# Editing a minibinder against a MerR-type helix-turn-helix protein

The starting design is a 63-residue minibinder that rests its second and third helices against the target, an HTH merR-type domain-containing protein from Bacillota.

Target sequence, possibly one domain of the protein: MKEVCKEIGMNYETLKFYCKEGLVPNVKRDKNNYRNFDEKNIAWLKGIQCLRKCGLGVSEIKIYMNYCLQGPTSIPQRKDMLSQTKEHLLKRIAEINECIEYIDNKQSFYDDVLEGKCRYTSNLIEINE

Starting binder: GIFEFFGFDFDDFDDDDEEANLRIVDEVLNQEEQFDDPDEFDRLFGAFLDEYYRRRRRRRRNQ

Co-folded model of the target and the binder:
Amino acid sequence: MKEVCKEIGMNYETLKFYCKEGLVPNVKRDKNNYRNFDEKNIAWLKGIQCLRKCGLGVSEIKIYMNYCLQGPTSIPQRKDMLSQTKEHLLKRIAEINECIEYIDNKQSFYDDVLEGKCRYTSNLIEINE
Amino acid sequence: GIFEFFGFDFDDFDDDDEEANLRIVDEVLNQEEQFDDPDEFDRLFGAFLDEYYRRRRRRRRNQ
Repeated sequence: MKEVCKEIGMNYETLKFYCKEGLVPNVKRDKNNYRNFDEKNIAWLKGIQCLRKCGLGVSEIKIYMNYCLQGPTSIPQRKDMLSQTKEHLLKRIAEINECIEYIDNKQSFYDDVLEGKCRYTSNLIEINE
Repeated sequence: GIFEFFGFDFDDFDDDDEEANLRIVDEVLNQEEQFDDPDEFDRLFGAFLDEYYRRRRRRRRNQ
């Protein structure tokens, strides 16, 4: 297990949790009863990492996994889940862009003050000239 | 305790709602990025999971 954690950049307790919750299907065991992760298991774990970065919770990843285990008949449901995830990501992008615009407006104001184009004002202190 | 460290109290764990309890796990996992040392997060998350599974086992025994 620790070797896989280093390979994919996953915390050990996180991988252990995924295994305990049944989120890594078809994991084989060696003669000493240790888990032996094959290439498909590793690819699936990397997929979980991506879905987590996209904002999916563990419960949603279980649903997606169960669809995947059904084979291609579940593709429409999987596409719907991913479409909703993308819509959420686009909303987050819009919020970040609003933050960037706020910063840009502040920087423009400060440039104008430093260039003598407008007076400094503050919501926090009294300005005495 | 470990739940309070991550921003939860005893009442946040709902014995009858496993999906809600998994959302608590999601929120703890999302805090990993706040740690400079990934080994520190891993130790604390292990302690959190020990408590999480202990509470889950008690609920099943009491039902």

In binder helix 2, V25 and L29 lie against target F17 and T14 respectively, while D26 and N30 meet target R52. Helix 3 runs from D42, beside target N11, past F45 and L49 to Y53 and R56, which reach target E21.

Nothing here is measured in a lab: the structures are computed, and each effect is called from a rating of the predicted interface. Every mutant edits the current lead, meaning the best binder so far.

## 1. L29A

Problem: Binder L29, in helix 2, rests against target T14 and R52. With L29A, is predicted binding tightened or loosened?

Solution: Greatly loosened, by the look of the prediction, so the edit is dropped. The mutant cannot be placed reliably on the target. Alanine probably leaves a gap where leucine supplies nonpolar contact.

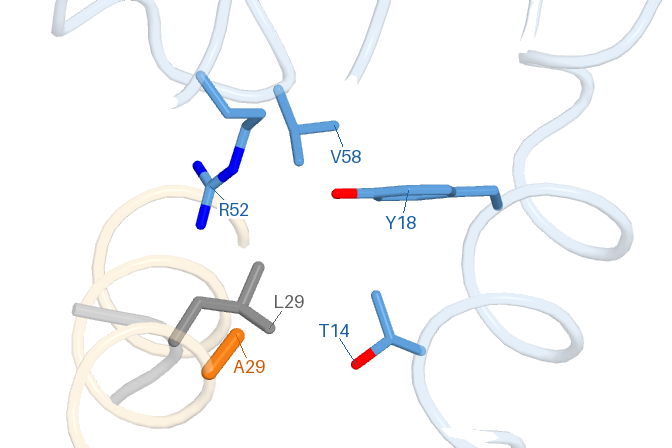
L29A, with the old side chain gray, the new one orange, and target T14, Y18, R52 and V58 blue. In every panel, a dashed line is a polar contact in that particular model; some don't hold up in repeat predictions, and the text doesn't count them.

## 2. D26I+F45R+L49F+R56S

Problem: Binder D26 forms a salt bridge with target R52 and hydrogen-bonds to the backbone of target V58. In helix 3, F45 touches target E13 and T14, L49 touches target E13 and F17, and R56 pairs with target E21. How would these edits change engagement?

Solution: They sharply weaken predicted engagement and are discarded. No dependable binding arrangement emerges. Isoleucine cannot make aspartate's polar bonds, a plausible cost, but no edit can be singled out.

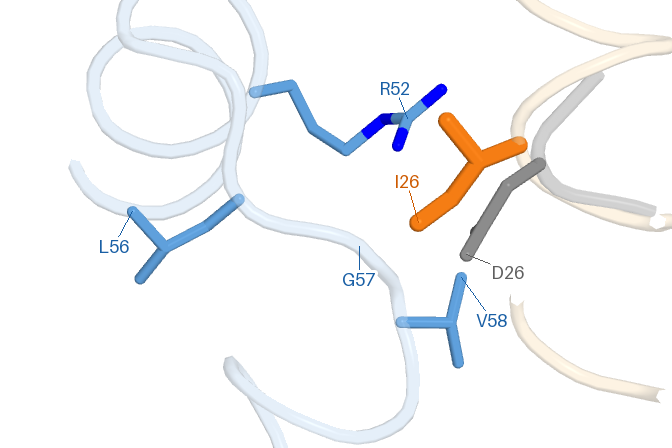
D26I laid onto the earlier design's pose, with target R52, L56, G57 and V58.

## 3. D26F+E32Q+D42E+L49F

Problem: Binder D26 bonds to target R52 and V58, E32 to target N11, and D42 to the backbone of target Y12 and E13. Binder L49 meets target E13 and F17. Do these edits hurt or help binding?

Solution: They hurt predicted binding badly, and the current lead stays. The binder's placement becomes uncertain. Losing D26 and adding F49 are both suspects, as in mutant 2, but their effects cannot be separated here.

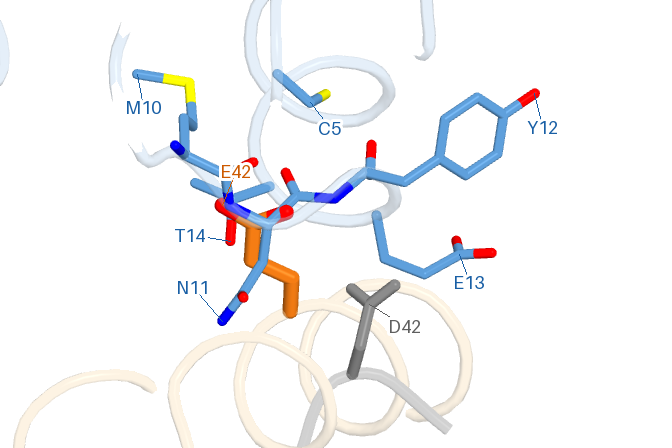
D42E laid onto the earlier design's pose, with target residues including N11, Y12, E13 and T14.

## 4. D16E+E33D+D42E+R56K

Problem: Binder D16, in a loop, and E33, in helix 2, have no lasting target contact. D42 bonds to the target backbone, and R56 pairs with target E21. Does this mutant bind better or worse than the current lead?

Solution: Neither; predicted binding looks about equal, and the edits are not kept. Binder E42 touches target N11 and E13 without the backbone bonds, and K56 only grazes target E21. Target N11 loses its bond to binder E32 but gains contact with binder F41. The lost bonds seem dispensable or compensated.

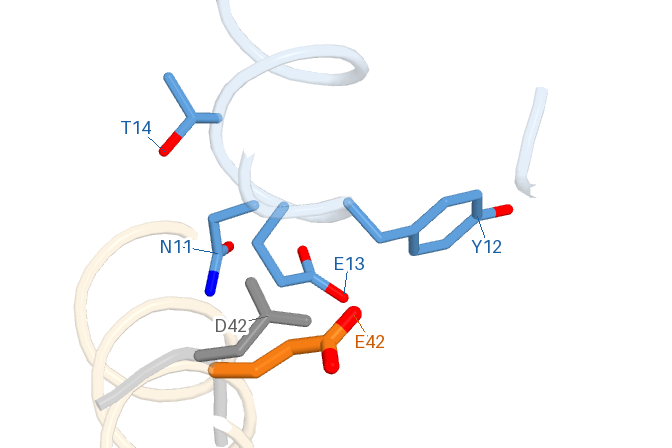
D42E beside target N11, Y12, E13 and T14.

## 5. F41L

Problem: Binder F41, in helix 3, just brushes target N11. Following F41L, how does binding compare with the current lead?

Solution: The mutant is predicted to bind comparably, so F41 stays. L41 settles against target N11, and nearby contacts shuffle: that asparagine hydrogen-bonds to binder D42 instead of E32. Gains and losses may cancel.

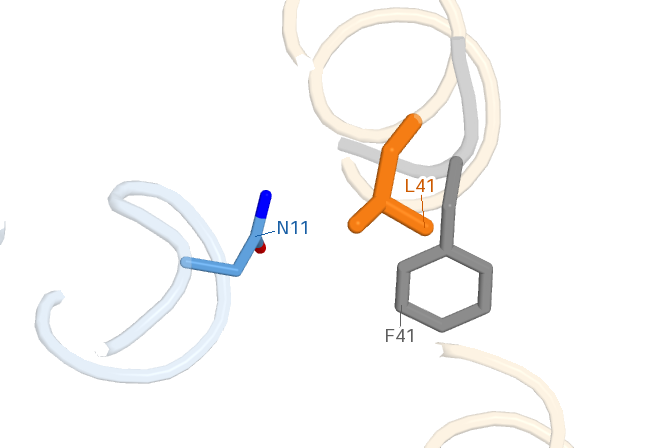
F41L beside target N11.

## 6. L49D

Problem: Binder L49, in helix 3, lies against target E13 and F17. True or false: L49D would outperform the current lead in binding?

Solution: False; it is predicted to underperform and is dropped. D49 gains a salt bridge to target K20, but sits near the like charge of target E13 and gives up target F17. Repulsion and lost nonpolar contact probably outweigh the new bridge.

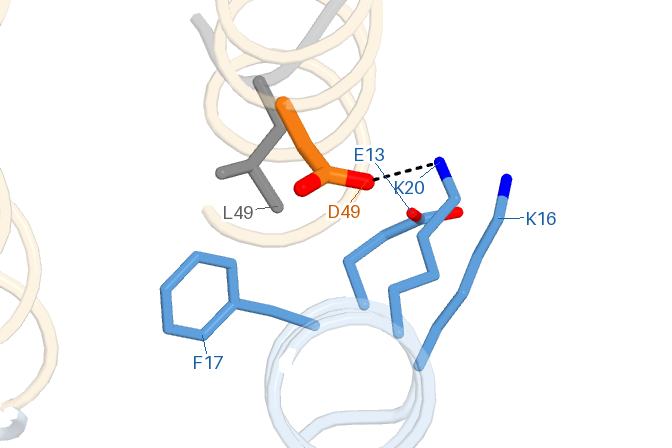
L49D among target E13, K16, F17 and K20.

## 7. N30D

Problem: Binder N30, in helix 2, hydrogen-bonds to target R52. With N30D, is binding tightened or loosened?

Solution: Tightened, going by the prediction, and this mutant becomes the current lead. The hydrogen bond becomes a salt bridge. Aspartate is nearly the same shape as asparagine, so it likely adds attraction to the positive arginine without disturbing the fit.

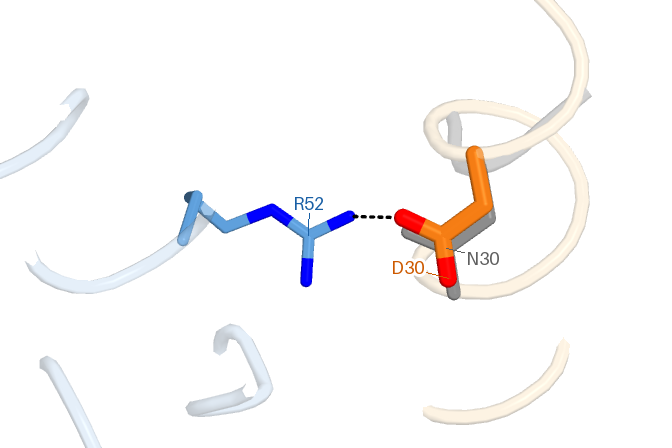
N30D beside target R52.

## 8. Y53R

Problem: Binder Y53, in helix 3, leans on target K20 and E21 and hydrogen-bonds to the latter. How would Y53R change engagement?

Solution: It weakens modelled engagement, so Y53 stays. Arginine might seem a natural partner for target E21, but it ends up near the positive target K20. Binder L49 also loses touch with target E13. Repulsion and the loss of tyrosine's contacts probably explain the decline.

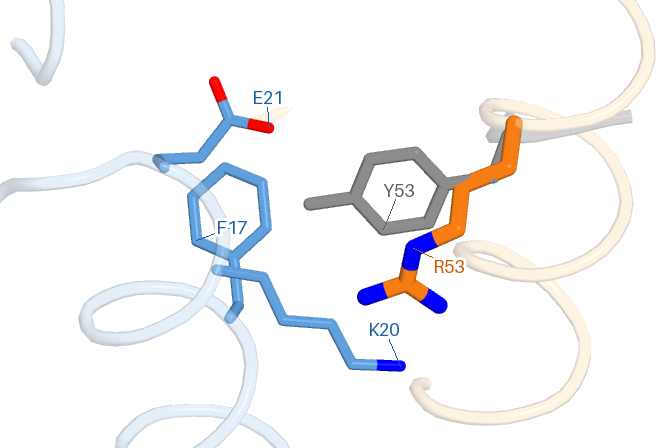
Y53R with target F17, K20 and E21.

## 9. L22Y

Problem: Binder L22, in helix 2, contacts target V58 and S59. Does L22Y hurt or help binding?

Solution: It helps predicted binding and joins N30D in the current lead. Y22 keeps those contacts, reaches target F17 and E21, and hydrogen-bonds to that glutamate. The longer, hydroxyl-tipped side chain appears to tie the two target patches together, outweighing a new closeness between binder D26 and the like-charged target E60.

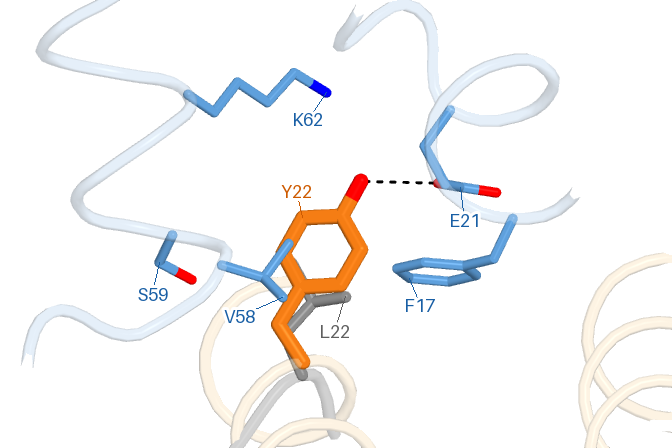
L22Y among target F17, E21, V58, S59 and K62.

## 10. L49F

Problem: Binder L49 sits against target E13 and F17. Does L49F leave binding better or worse than in the current lead?

Solution: Far worse, as predicted by the model, and the edit is set aside. F49 touches target F17 but not E13. Binder D42 loses some contact with target Y12 and comes near the negative charge of target E13. The bulkier ring may shift how helix 3 sits, though these modest changes do not fully explain so large a drop.

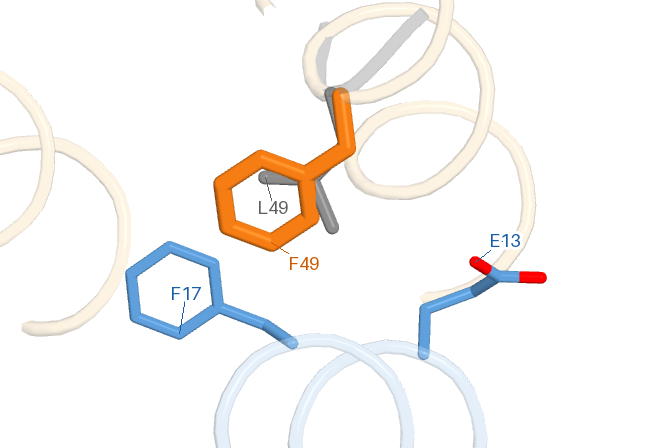
L49F beside target E13 and F17.

## 11. E18D+R23E+D42E+F45L

Problem: In binder helix 2, E18 and R23 form salt bridges with target K62 and E60 respectively. In helix 3, D42 bonds to the target backbone and F45 touches target E13 and T14. Following these edits, how does binding compare with the current lead?

Solution: Computed binding is comparable, and nothing is carried forward. The salt bridges and backbone bonds disappear; E42 touches only target N11, and L45 only target E13. Binder Y22 gains a hydrogen bond to target K62, and like-charge pairings with target E21 and E60 ease, possibly offsetting the losses.

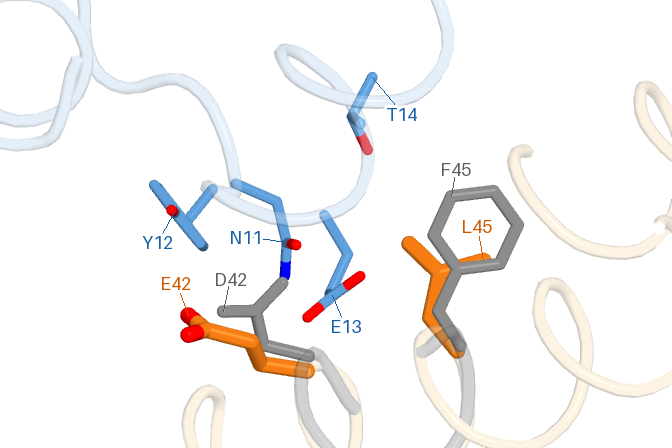
D42E+F45L with target N11, Y12, E13 and T14.

## 12. Y22I

Problem: Binder Y22 spans target F17, E21, V58 and S59. True or false: Y22I would outperform the current lead in binding?

Solution: False; it is expected to underperform, so Y22 remains. Isoleucine keeps target F17 and V58 but loses E21 and S59, and binder E18 parts from target K62. As with leucine, nonpolar bulk seems unable to match tyrosine's reach and hydrogen bond.

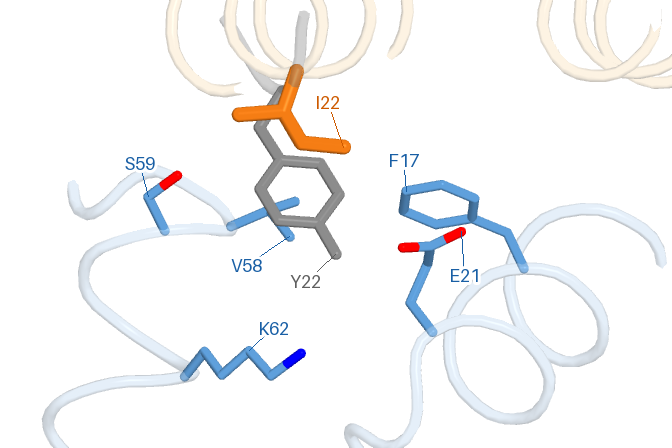
Y22I among target F17, E21, V58, S59 and K62.

## 13. D9S

Problem: Binder D9 lies in a loop with no consistent target contact. With D9S, is binding tightened or loosened?

Solution: Seemingly neither in the prediction, and D9 stays. Serine finds no partner either, probably because the position is too far from the interface.

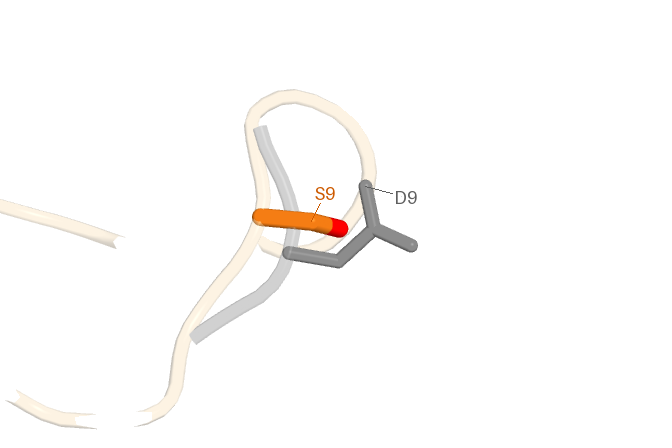
D9S, with no target residue near enough to draw.

## 14. F41Y

Problem: Binder F41 makes only glancing contact with target N11. How would F41Y change engagement?

Solution: It leaves predicted engagement about unchanged and is not adopted. Y41 rests more fully on target N11, but as with leucine here, the extra contact seems to add little.

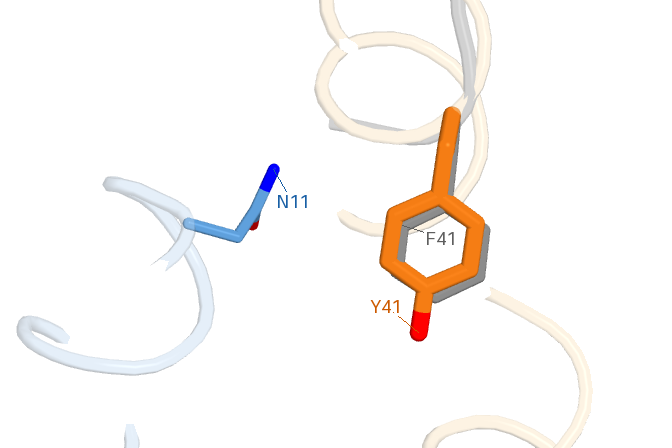
F41Y beside target N11.

## 15. D42E

Problem: Binder D42 nestles against target N11, Y12 and E13, hydrogen-bonding to the backbone of Y12 and E13. Does D42E alone hurt or help binding?

Solution: Neither, as modelled, so the current lead stands. E42 touches target N11, loses the backbone bonds and nears the like charge of target E13. At target N11, contact with binder F41 again replaces the bond from binder E32. Aspartate is well suited to capping exposed backbone at the start of a helix, yet that cap appears optional here.

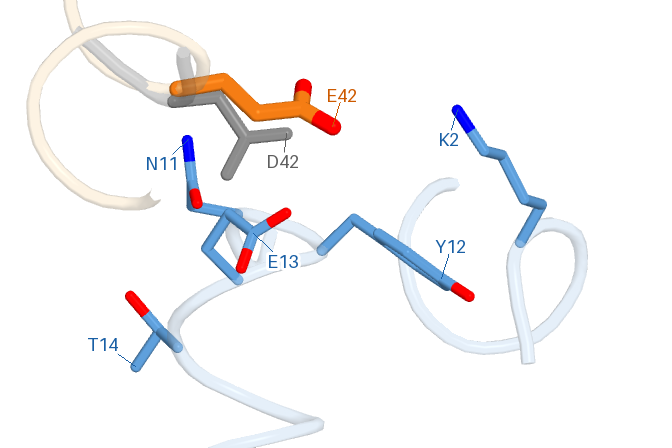
D42E with target K2, N11, Y12, E13 and T14.

## 16. D42E+F45L+L49F+R58E

Problem: Along binder helix 3, D42 bonds to the target backbone, F45 meets target E13 and T14, L49 meets target E13 and F17, and R58 has no regular target partner. Does this mutant bind better or worse than the current lead?

Solution: Better in the prediction, and all four edits enter the current lead. E42 touches target N11, L45 touches target E13, and F49 reaches both target E13 and F17. E58 stays free of the target, and binder E32 loses its bond to target N11.

Since L49F alone fares so poorly, context evidently matters. A smaller residue at 45, one helical turn away, may make room for the ring, but no mutant isolates that pairing or the charge reversal at 58.

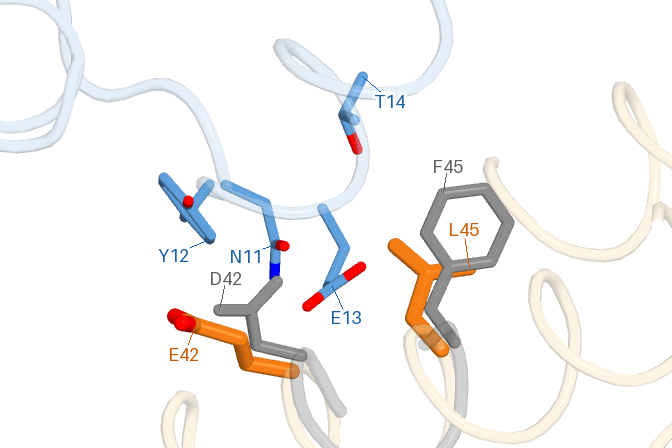
D42E+F45L beside target N11, Y12, E13 and T14.

## 17. F10E

Problem: Binder F10 is a loop residue without sustained target contact. Following F10E, how does binding compare with the current lead?

Solution: Predicted binding is comparable, and F10 stays. Glutamate also remains clear of the target, which likely explains why such a large chemical change matters so little.

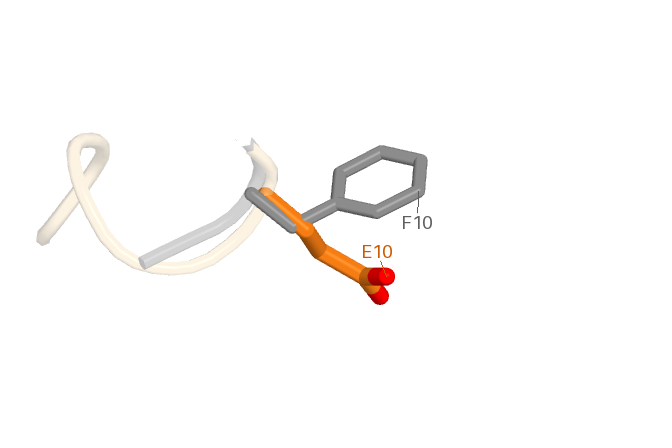
F10E, with no target residue within drawing range.

## 18. Y22A+V25L+D26E+F49A

Problem: Binder Y22, V25 and F49 all touch target F17, with Y22 also bonding to target E21. Binder D26 holds target R52, G57 and V58. True or false: this mutant would outperform the current lead in binding?

Solution: False; it is predicted to underperform by a wide margin and is discarded. No trustworthy complex is obtained. The alanines probably uncover target F17, and the longer residues at 25 and 26 may fit poorly, but their separate shares are unknown.

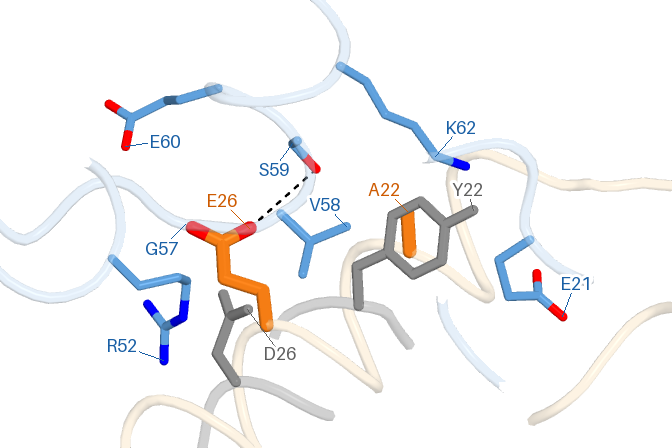
Y22A+D26E with target residues including E21, R52, G57, V58 and S59.

## The final design

The best design is mutant 16, which carries L22Y+N30D+D42E+F45L+L49F+R58E. It is predicted to bind far better than the start, with a confidently modelled interface.

Final binder: GIFEFFGFDFDDFDDDDEEANYRIVDEVLDQEEQFDDPDEFERLLGAFFDEYYRRRRERRRNQ

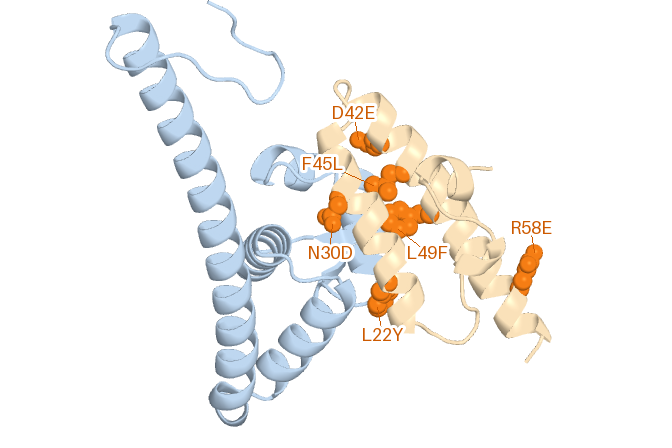
The whole final complex, with the target pale blue, the binder pale orange, and side chains that differ from the start as orange spheres.

## What this target wants from a binder

On binder helix 2, the predictions favor tyrosine at 22, spanning target F17, E21, V58 and S59, and leucine at 29, against target T14 and R52. They also favor negative charge at target R52, supplied by binder D30 and D26. The case for D26, and for V25 against target F17, is less direct, since they change only alongside other edits.

On helix 3, they favor tyrosine at 53, against target K20 and E21, and a nonpolar residue at 49 over target F17. Leucine serves at 49, while phenylalanine does well only in company with D42E+F45L+R58E. Binder positions 9, 10, 41 and 42 tolerate the single edits tried.

The predictions argue against shrinking L29 to alanine, trading Y22 for an aliphatic residue, or enlarging L49 to phenylalanine on its own. They also disfavor an acid at 49 or an arginine at 53: this target face mixes E13, K20 and E21, so a charge placed near an attractive partner can just as easily meet a repelling one.